The target was the stress-response A/B barrel domain-containing protein from Pseudozyma flocculosa.

Target sequence: MTITHIVSFKYHASTTPEEKDEIQRRIFLLPSTCLHPDTGRPYFVDAQGGVNTSPEGFGKDFDHAFVLLFQSQADLDYYLETDPVHDEFKVFVKPFVDDLFVFDFPSTWKGYDSPAQSTQTQTQTQAQAQPQPQPQPKAQPQPQPQARQRAKWWQKVKSLL

Starting minibinder sequence: QAREFRRFLRVFRRVYREEPPPDAAEEIFLLVREIYGPEGYRAFVRFLRTPEGREAYREALSQ

Predicted starting complex, target first:
């Protein structure tokens, strides 16, 4: 059963447009960089997001919303609780966000069967609809000085256990 | 096993404060795989799905 994960950000007043753009860019790298621990393969089903354009005054000053779709509760649980790519993203985004909203639900409410309507027509809605090769923004592994420091650090952790 | 993982995260936090790695989250999982092997890695993943495990993990990252 697919699970929908909704997250929305209210940014600090000091957060710049460039920082907001970087945050959304990183979110749209998650589908290809979050890997299942057992298979080593991506496990997102879908990801969408956008700027809050609601005119009704009920947006509570939230700026962006994202809708992430997972194949199962187990995959969502892993994403939320364990995935190191997601954890790195959370650490990155924390200084820019004043508040956040999270809402998760399985697809259980089907008040009517309308399979034809919800899935197709809006596939290419906005600016990022182009086919991208996905250049990894993360650079290569660290050089030998980093490897030497890692070995020293690992020994220290092991000795204190 | 939960006690062992909590101790690991506390030790990691102490060492991380002294000599921070460039990617602390990555380093935690590499260390867990190194110290506890593939089975321990899976057990650690299950531990992080609990509220106690999530709290300990976030604390290790944030100081």
């Amino acid at each position: 059963m697919t699970i929908t994960h909704i997250v929305s950000f209210k940014y600090h007043a000091s957060t710049t447009p460039e920082e907001k753009d970087e945050i959304q860019r990183r979110i749209f790298l998650l589908p290809s960089t979050c890997l299942h621990p057992d298979t080593g393969r991506p496990y997102f089903v879908d990801a969408q997001g956008g700027v809050n354009t609601s005119p009704e005054g009920f947006g509570k000053d939230f700026d962006h919303a994202f809708v992430l779709l997972f194949q199962s509760q187990a995959d969502l649980d892993y994403y939320l609780e364990t995935d190191p790519v997601h954890d790195e993203f959370k650490v990155f985004v924390k200084p820019f966000v004043d508040d956040l909203f999270v809402f998760d639900f399985p697809s259980t409410w089907k008040g009517y069967d309308s399979p034809a309507q919800s899935t197709q027509t809006q596939t290419q809605t906005q600016a990022q609809a182009q086919p991208q090769p996905q250049p990894q923004p993360k650079a290569q592994p660290q050089p030998q000085p980093q490897a030497r420091q890692r070995a020293k650090w690992w020994q220290k952790v092991k000795s204190l256990l | 096993q939960a006690r062992e993982f909590r101790r690991f995260l506390r030790v990691f936090r102490r060492v991380y404060r002294e000599e921070p790695p460039p990617d602390a989250a990555e380093e935690i999982f590499l260390l867990v795989r190194e110290i506890y092997g593939p089975e321990g890695y899976r057990a650690f993943v299950r531990f992080l799905r609990t509220p106690e495990g999530r709290e300990a993990y976030r604390e290790a990252l944030s100081q």

All structures and changes in binding described here were predicted by computer, and none was measured in an experiment.

Trial 1 made three mutations in the starting binder: V15→H in helix 1, and R54→W and Y57→F in helix 4. The modelled interface deteriorated. Neither the starting design nor the variant could be placed reliably on the target, so there were no contacts to explain the difference. The starting design remained the parent, the best design so far and the basis for the next trial.

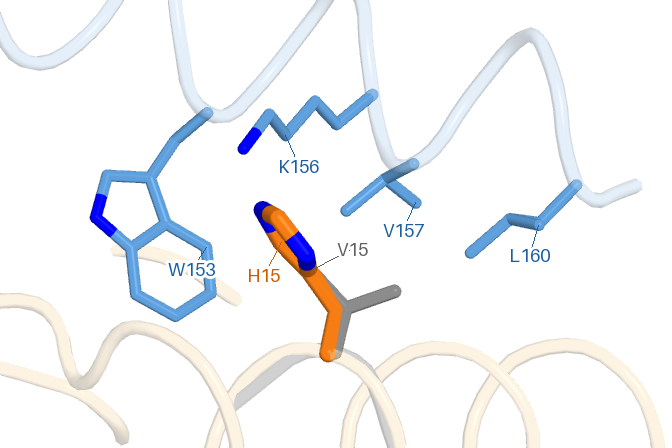
Binder mutation V15→H near target W153, K156, V157 and L160, with the old binder laid onto the new pose, the old side chain in gray, the new one in orange and target residues in blue. Dashes in these pictures mark polar contacts in a single prediction; the description keeps to bonds found in a majority of the models.

Trial 2 paired V15→H with A25→E in helix 2, and again the modelled interface deteriorated. The binding position was still uncertain. Both trials had put a polar ring in place of a hydrophobic valine, which cast some suspicion on H15, but that mutation was never tested alone.

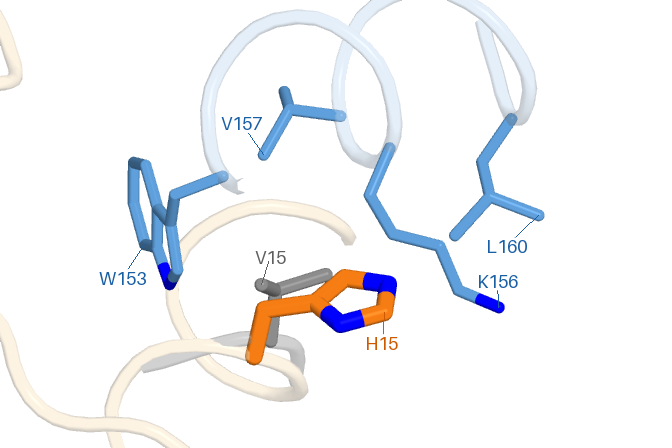
Binder mutation V15→H near target W153, K156, V157 and L160, with the old binder laid onto the new pose.

In trial 3, R7→Q in helix 1 and R54→S in helix 4 left the modelled interface about the same. Removing two positive charges gave the binder no dependable pose, and the parent was kept.

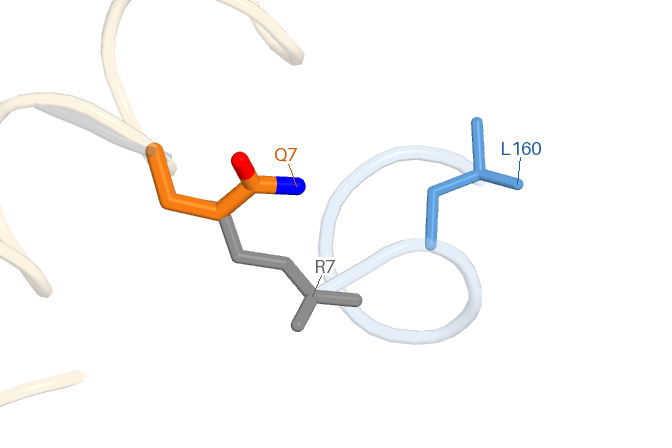
Binder mutation R7→Q near target L160, with the old binder laid onto the new pose.

Trial 4 combined R7→E and V11→E in helix 1 with D23→G in the following loop. The modelled interface deteriorated. Helix 1 had become more acidic and the loop probably more flexible, but without a trustworthy pose neither change could be tied to the result.

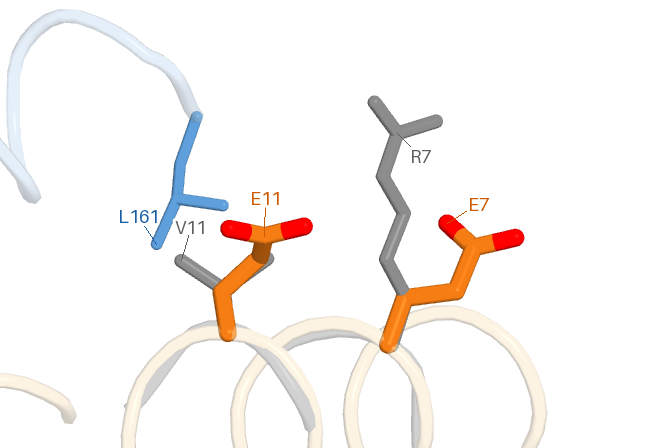
Binder mutations V11→E and R7→E near target L161, with the old binder laid onto the new pose.

With V11→A in helix 1 and R49→I in helix 3, trial 5 greatly improved the modelled interface. The binder now had a well-defined pose. Its A11 packed against target L160, while I49 lay just within reach of target T33, L35 and V85. A small methyl group may have let helix 1 sit close to the leucine, and a shorter, uncharged side chain may have suited the largely nonpolar patch by position 49 better than arginine did. Their contributions could not be separated, and both passed into the new parent.

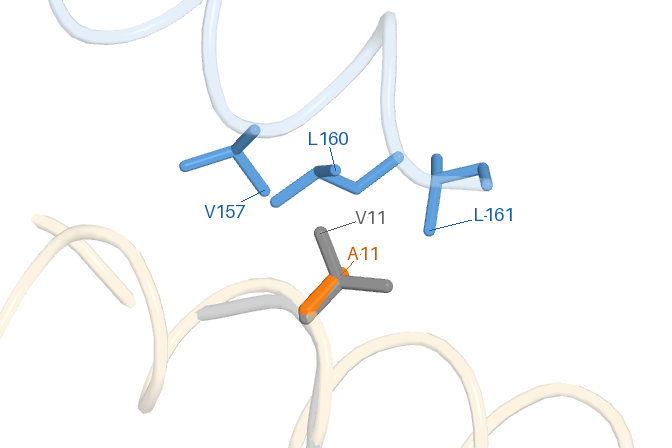
Binder mutation V11→A near target V157, L160 and L161, with the old binder laid onto the new pose.

Trial 6 introduced L31→S in helix 2 with R54→L and Y57→Q in helix 4, and the modelled interface deteriorated sharply. Binder L31 had packed against target W154 and V157, whereas the small, polar serine reached only W154. Binder Y57 had rested on target P84 and D87 and hydrogen-bonded to D87; glutamine held no lasting contact. Position 54 made only glancing contacts before and after.

The pose shifted, bringing binder F12 against target V157 and binder E27 against target W153. It also cost the binder the packing of F8 and A25, and the salt bridge from E26 to target K94. Thinner hydrophobic packing was a plausible cause, though no single mutation could be blamed.

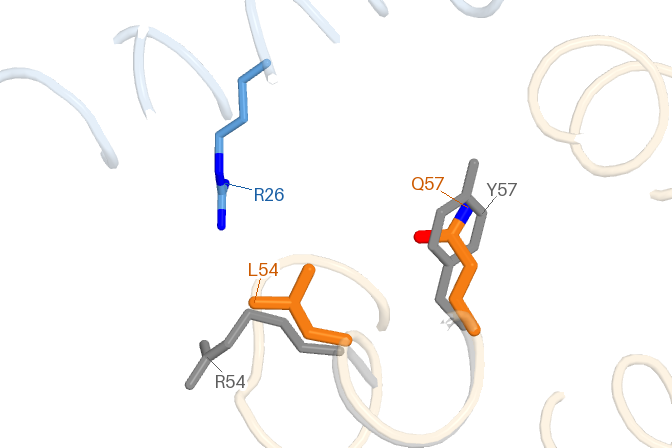
Binder mutations Y57→Q and R54→L with target R26, the old binder laid onto the new pose.

The modelled interface improved in trial 7, which made I28→L in helix 2 and P38→E at the start of helix 3. Position 28 had no persistent target contact with either side chain, and E38, unlike the proline, just grazed target Q134 and Q136. These contacts hardly explained the gain. Leucine generally favors a helix more than isoleucine does, so an effect on the binder's own fold was possible. Both mutations were carried forward.

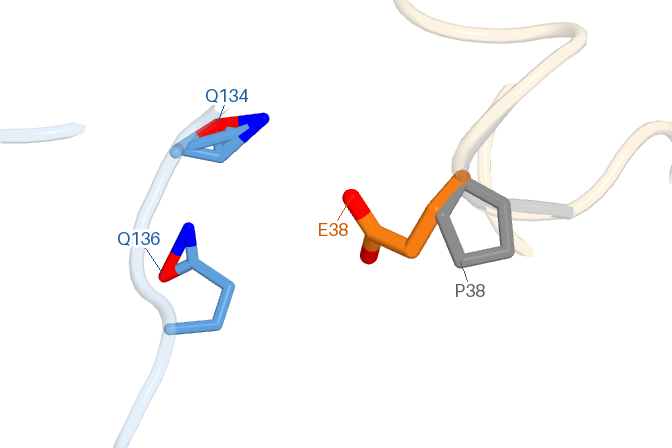
Binder mutation P38→E near target Q134 and Q136, with the old binder laid onto the new pose.

Trial 8 tested A25→K in helix 2 with F47→W in helix 3. The modelled interface deteriorated severely, and the binder could no longer be placed with confidence. In the parent, A25 had packed against target D87, while F47 had made no regular contact with the target. The lysine might have crowded the interface, or the larger ring might have disturbed the binder's own packing; this pair alone could not distinguish the two.

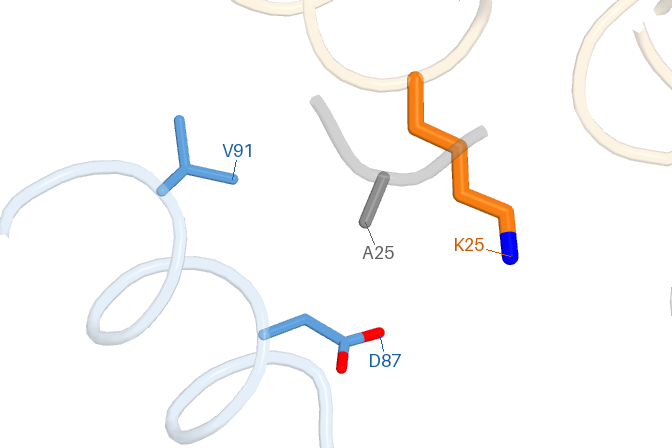
Binder mutation A25→K near target D87 and V91, with the variant laid onto the earlier design's pose.

Trial 9 brought together F12→A and V15→W in helix 1 and E19→D in the next loop, and a large deterioration of the modelled interface followed. All three binder positions had touched target W153. Alanine lost the phenylalanine's packing on that ring and only brushed target V157. Binder W15, for all its bulk, met the same target residues as valine had: W153, K156 and V157. Binder D19 still packed and hydrogen-bonded with W153 but lacked the salt bridge to target K156, presumably because aspartate is one carbon shorter. The bridge from binder E26 to target R150 also disappeared. Together, the losses suggested that the fit around W153 and the nearby charge pairs mattered.

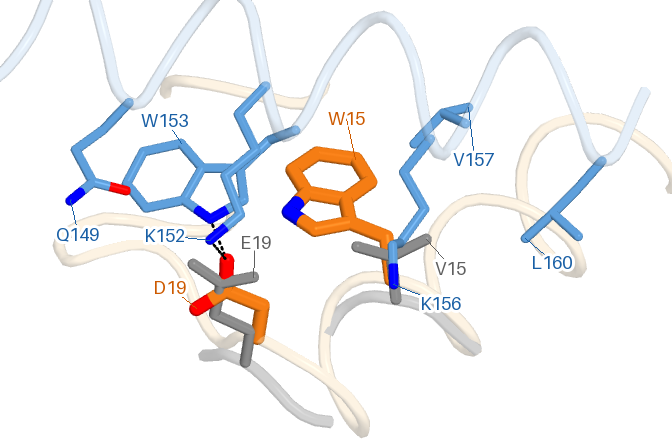
Binder mutations V15→W and E19→D among target Q149, K152, W153, K156, V157 and L160.

In trial 10, V15→I and R54→W made the modelled interface deteriorate markedly. Binder I15 kept valine's three partners and added target L160, while W54 gave up arginine's faint contacts around target L35 and P84. The pose moved: binder E27 gained packing on target W153 and W154, and binder I35 on target L161. On the other side, binder A25 left target D87, and binder E26 lost its salt bridges to both target K94 and R150. The added packing apparently did not compensate, and either mutation could have driven the shift.

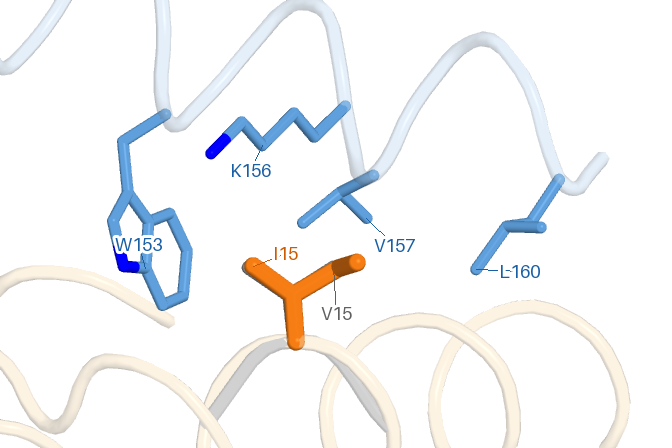
Binder mutation V15→I near target W153, K156, V157 and L160, with the old binder laid onto the new pose.

Trial 11 made A24→P and A25→K at the start of helix 2, plus I49→Q in helix 3. The modelled interface improved. Where A25 had simply packed against target D87, binder K25 added a salt bridge to it and a hydrogen bond to the backbone of target E81, although it also approached the like charge of target K90. Binder Q49 packed on target T33 and V85 in place of isoleucine's contact with L35. Position 24 stayed clear of the target, but proline is often comfortable in a helix's first turn.

Elsewhere, binder D23 gained a salt bridge to target K94, and binder E26 and R54 packed on target V91 and P84, respectively. All three mutations entered the parent, with the credit shared. Since lysine fitted here, F47→W became the likelier culprit in trial 8, although the surrounding sequence differed.

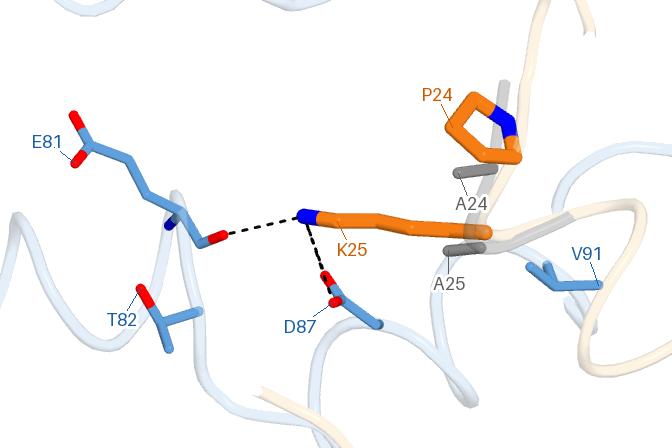
Binder mutations A25→K and A24→P near target E81, T82, D87 and V91.

Trial 12 combined E19→P in the loop, F29→V in helix 2 and Y41→F in helix 3. The modelled interface deteriorated drastically, leaving no reliable pose. Binder E19 had engaged target W153 and K156, F29 had covered target D87, E88 and V91, and Y41 had packed against and hydrogen-bonded to target E88. Proline has neither a charge nor a backbone NH, valine covers less surface than phenylalanine, and phenylalanine lacks tyrosine's hydroxyl. Any of these losses could have contributed.

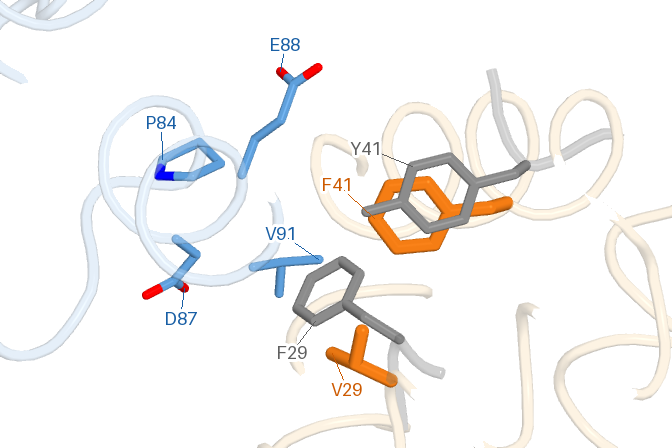
Binder mutations F29→V and Y41→F near target P84, D87, E88 and V91.

Two helix 2 glutamates were replaced in trial 13, by E27→I and E34→F, and the modelled interface deteriorated. Binder E27 had formed a salt bridge with target R150 and a hydrogen bond with W154; isoleucine offered only packing, on R150 and W153. Binder F34 still lay against target W154 but could not replace the salt bridge to K158. Binder Y16 gained a contact with target W153, while D23, L30 and I35 each lost one with the target. The tryptophans on this stretch of the target sat among basic residues, so side chains that could both pack and pair charges seemed to suit it better than purely hydrophobic ones.

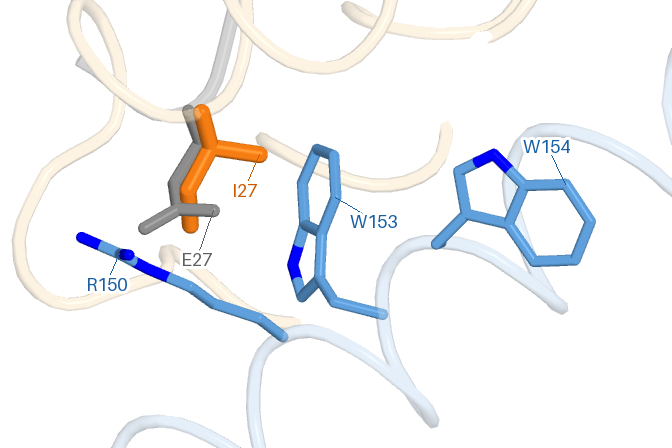
Binder mutation E27→I near target R150, W153 and W154.

After F8→A in helix 1 and E34→D in helix 2, in trial 14, the modelled interface was essentially unchanged. Binder F8 had packed on target V157, and alanine only skimmed V157 and L161. Binder D34 preserved both the packing on target W154 and the salt bridge to K158. Binder E27 gained packing on both tryptophans, while E26 lost its bridge to target R150. The ring at position 8 thus appeared dispensable in this setting, and a shorter acid appeared adequate at 34. The parent stayed as it was.

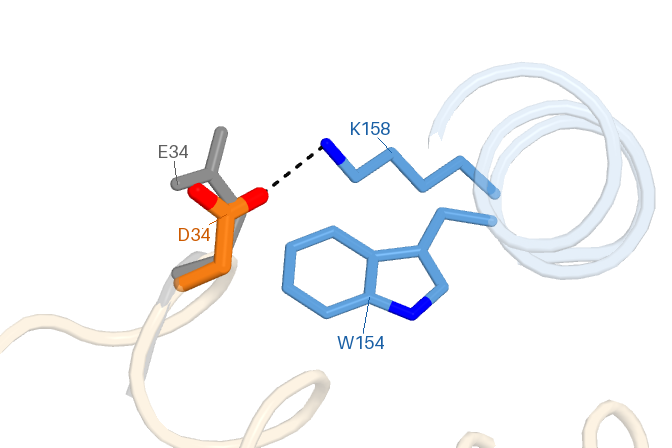
Binder mutation E34→D near target W154 and K158.

Trial 15 paired F8→V with K25→F, and the modelled interface deteriorated steeply. No convincing pose remained. Phenylalanine at binder position 25 could reproduce neither the salt bridge to target D87 nor the hydrogen bond to the E81 backbone, and it put a rigid, nonpolar ring at a charged site. Because position 8 had tolerated alanine, K25→F was the stronger suspect, though valine's poorer fit in helices might also have counted.

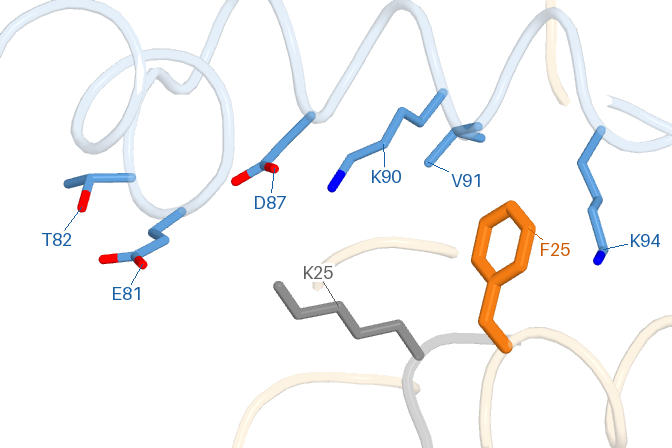
Binder mutation K25→F among target E81, T82, D87, K90, V91 and K94.

Trial 16 made E19→D in the loop with E26→R and F29→P in helix 2. Here the modelled interface deteriorated greatly, and the pose became uncertain. Binder E26 had packed on target V91 and bridged target K94 and R150, so arginine would be expected to turn attraction into repulsion. Proline at 29 removed the ring that lay on target D87, E88 and V91, and probably distorted the middle of the helix. Aspartate at 19 had already failed to reach target K156 in trial 9. The three effects could not be disentangled.

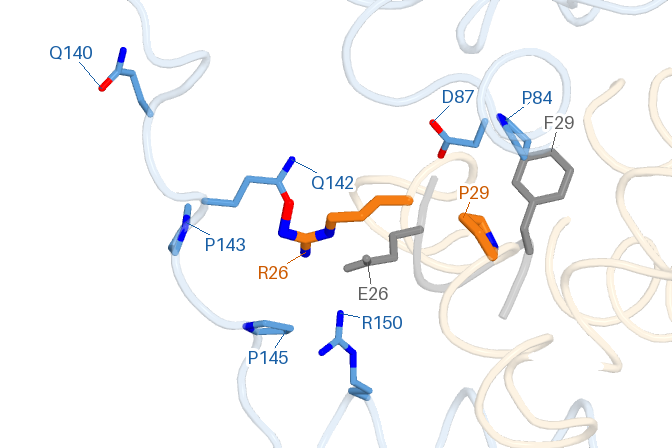
Binder mutations E26→R and F29→P with target P84, D87, Q140, Q142, P143, P145 and R150.

Trial 17 replaced two tyrosines, with Y41→T in helix 3 and Y57→L in helix 4, and the modelled interface held roughly steady. Binder T41 still packed on target E88 without the hydrogen bond, while L57 lost tyrosine's contacts with target P84 and D87. Binder D23 and R54 also lost contacts. In exchange, binder E27 and L30 packed on target W153 and V91, binder E38 formed a salt bridge with target R26, and binder K25 moved away from target K90. These adjustments may have offset the losses. Neither tyrosine seemed essential, which hinted that their replacement was not the main trouble in trials 6 and 12. The parent was retained.

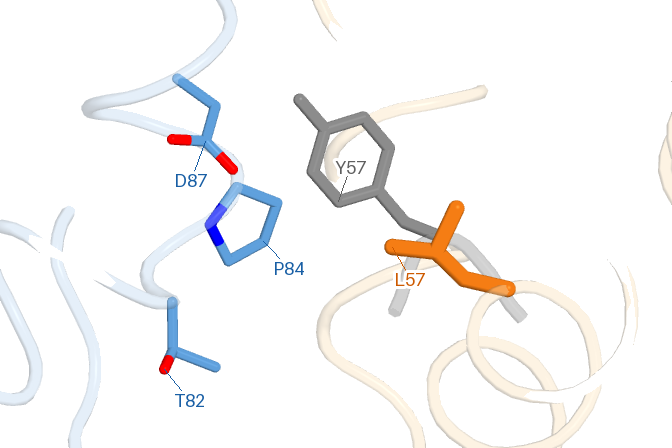
Binder mutation Y57→L near target T82, P84 and D87.

In trial 18, F8→L and F12→Y in helix 1 came with D23→S in the loop. The modelled interface deteriorated by a wide margin. Binder L8 packed on target L161 instead of V157. Binder Y12 lost the contact with target W153 and only lightly met V157, much as alanine had in trial 9. Serine at 23 gave up the salt bridge to target K94. Binder P22 gained packing on target W153, but binder E26 lost its bridge to target R150. Since trials 14 and 17 had tolerated the loss of one or the other bridge, suspicion fell on position 12, without proof.

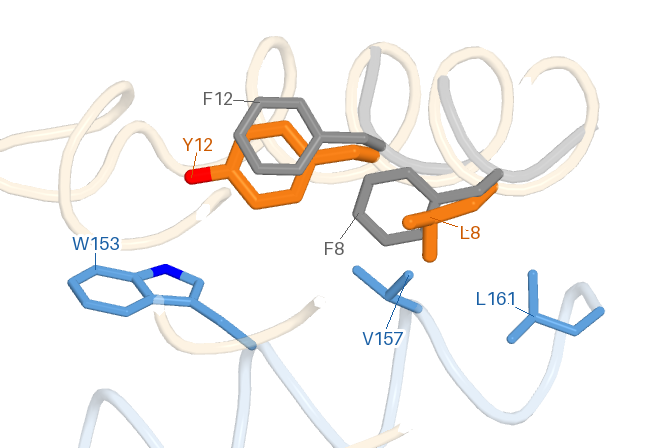
Binder mutations F8→L and F12→Y near target W153, V157 and L161.

The best design overall came from trial 11. It differed from the start by V11→A, A24→P, A25→K, I28→L, P38→E and R49→Q, and its modelled interface was greatly improved and confidently predicted.

Final minibinder sequence: QAREFRRFLRAFRRVYREEPPPDPKEELFLLVREIYGEEGYRAFVRFLQTPEGREAYREALSQ

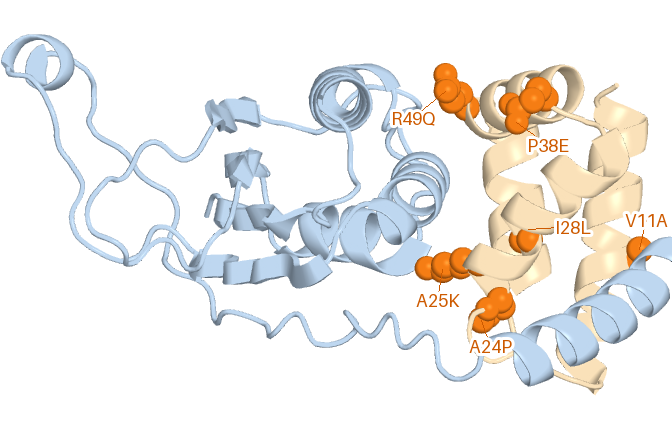
The whole final complex, with the target in pale blue, the binder in pale orange and the side chains that differ from the start as orange spheres.

The predictions favored a binder that covered two target surfaces, although every trial changed several residues, so each individual preference remained an inference. The first surface was the C-terminal stretch bearing W153, W154, V157, L160 and L161. It was best met by nonpolar binder side chains of closely matched size: a small A11, F12 and V15 from helix 1, and L30, L31 and I35 from helix 2. The neighboring positive charges favored acids, with binder E19 reaching target K156, E27 pairing with target R150, and either glutamate or aspartate at 34 pairing with target K158.

The second surface was the target helix running from P84 to K94. There the predictions favored the binder's F29 ring against target D87, E88 and V91, a lysine at 25 for target D87, and an uncharged residue at 49 beside target T33 and V85. Binder E26 linked the two surfaces by pairing with target K94 and R150. Binder positions 8, 41 and 57 accepted some smaller side chains without predicted gain or loss.

The predictions weighed against combinations that replaced binder F12 or V15, shrank L31 or F29, shortened E19, removed or reversed the acidic charges of helix 2, put an aromatic ring at 25, enlarged F47, or placed proline in the middle of helix 2. Extra hydrophobic contact did not improve the modelled interface when it came at the expense of the surrounding salt bridges.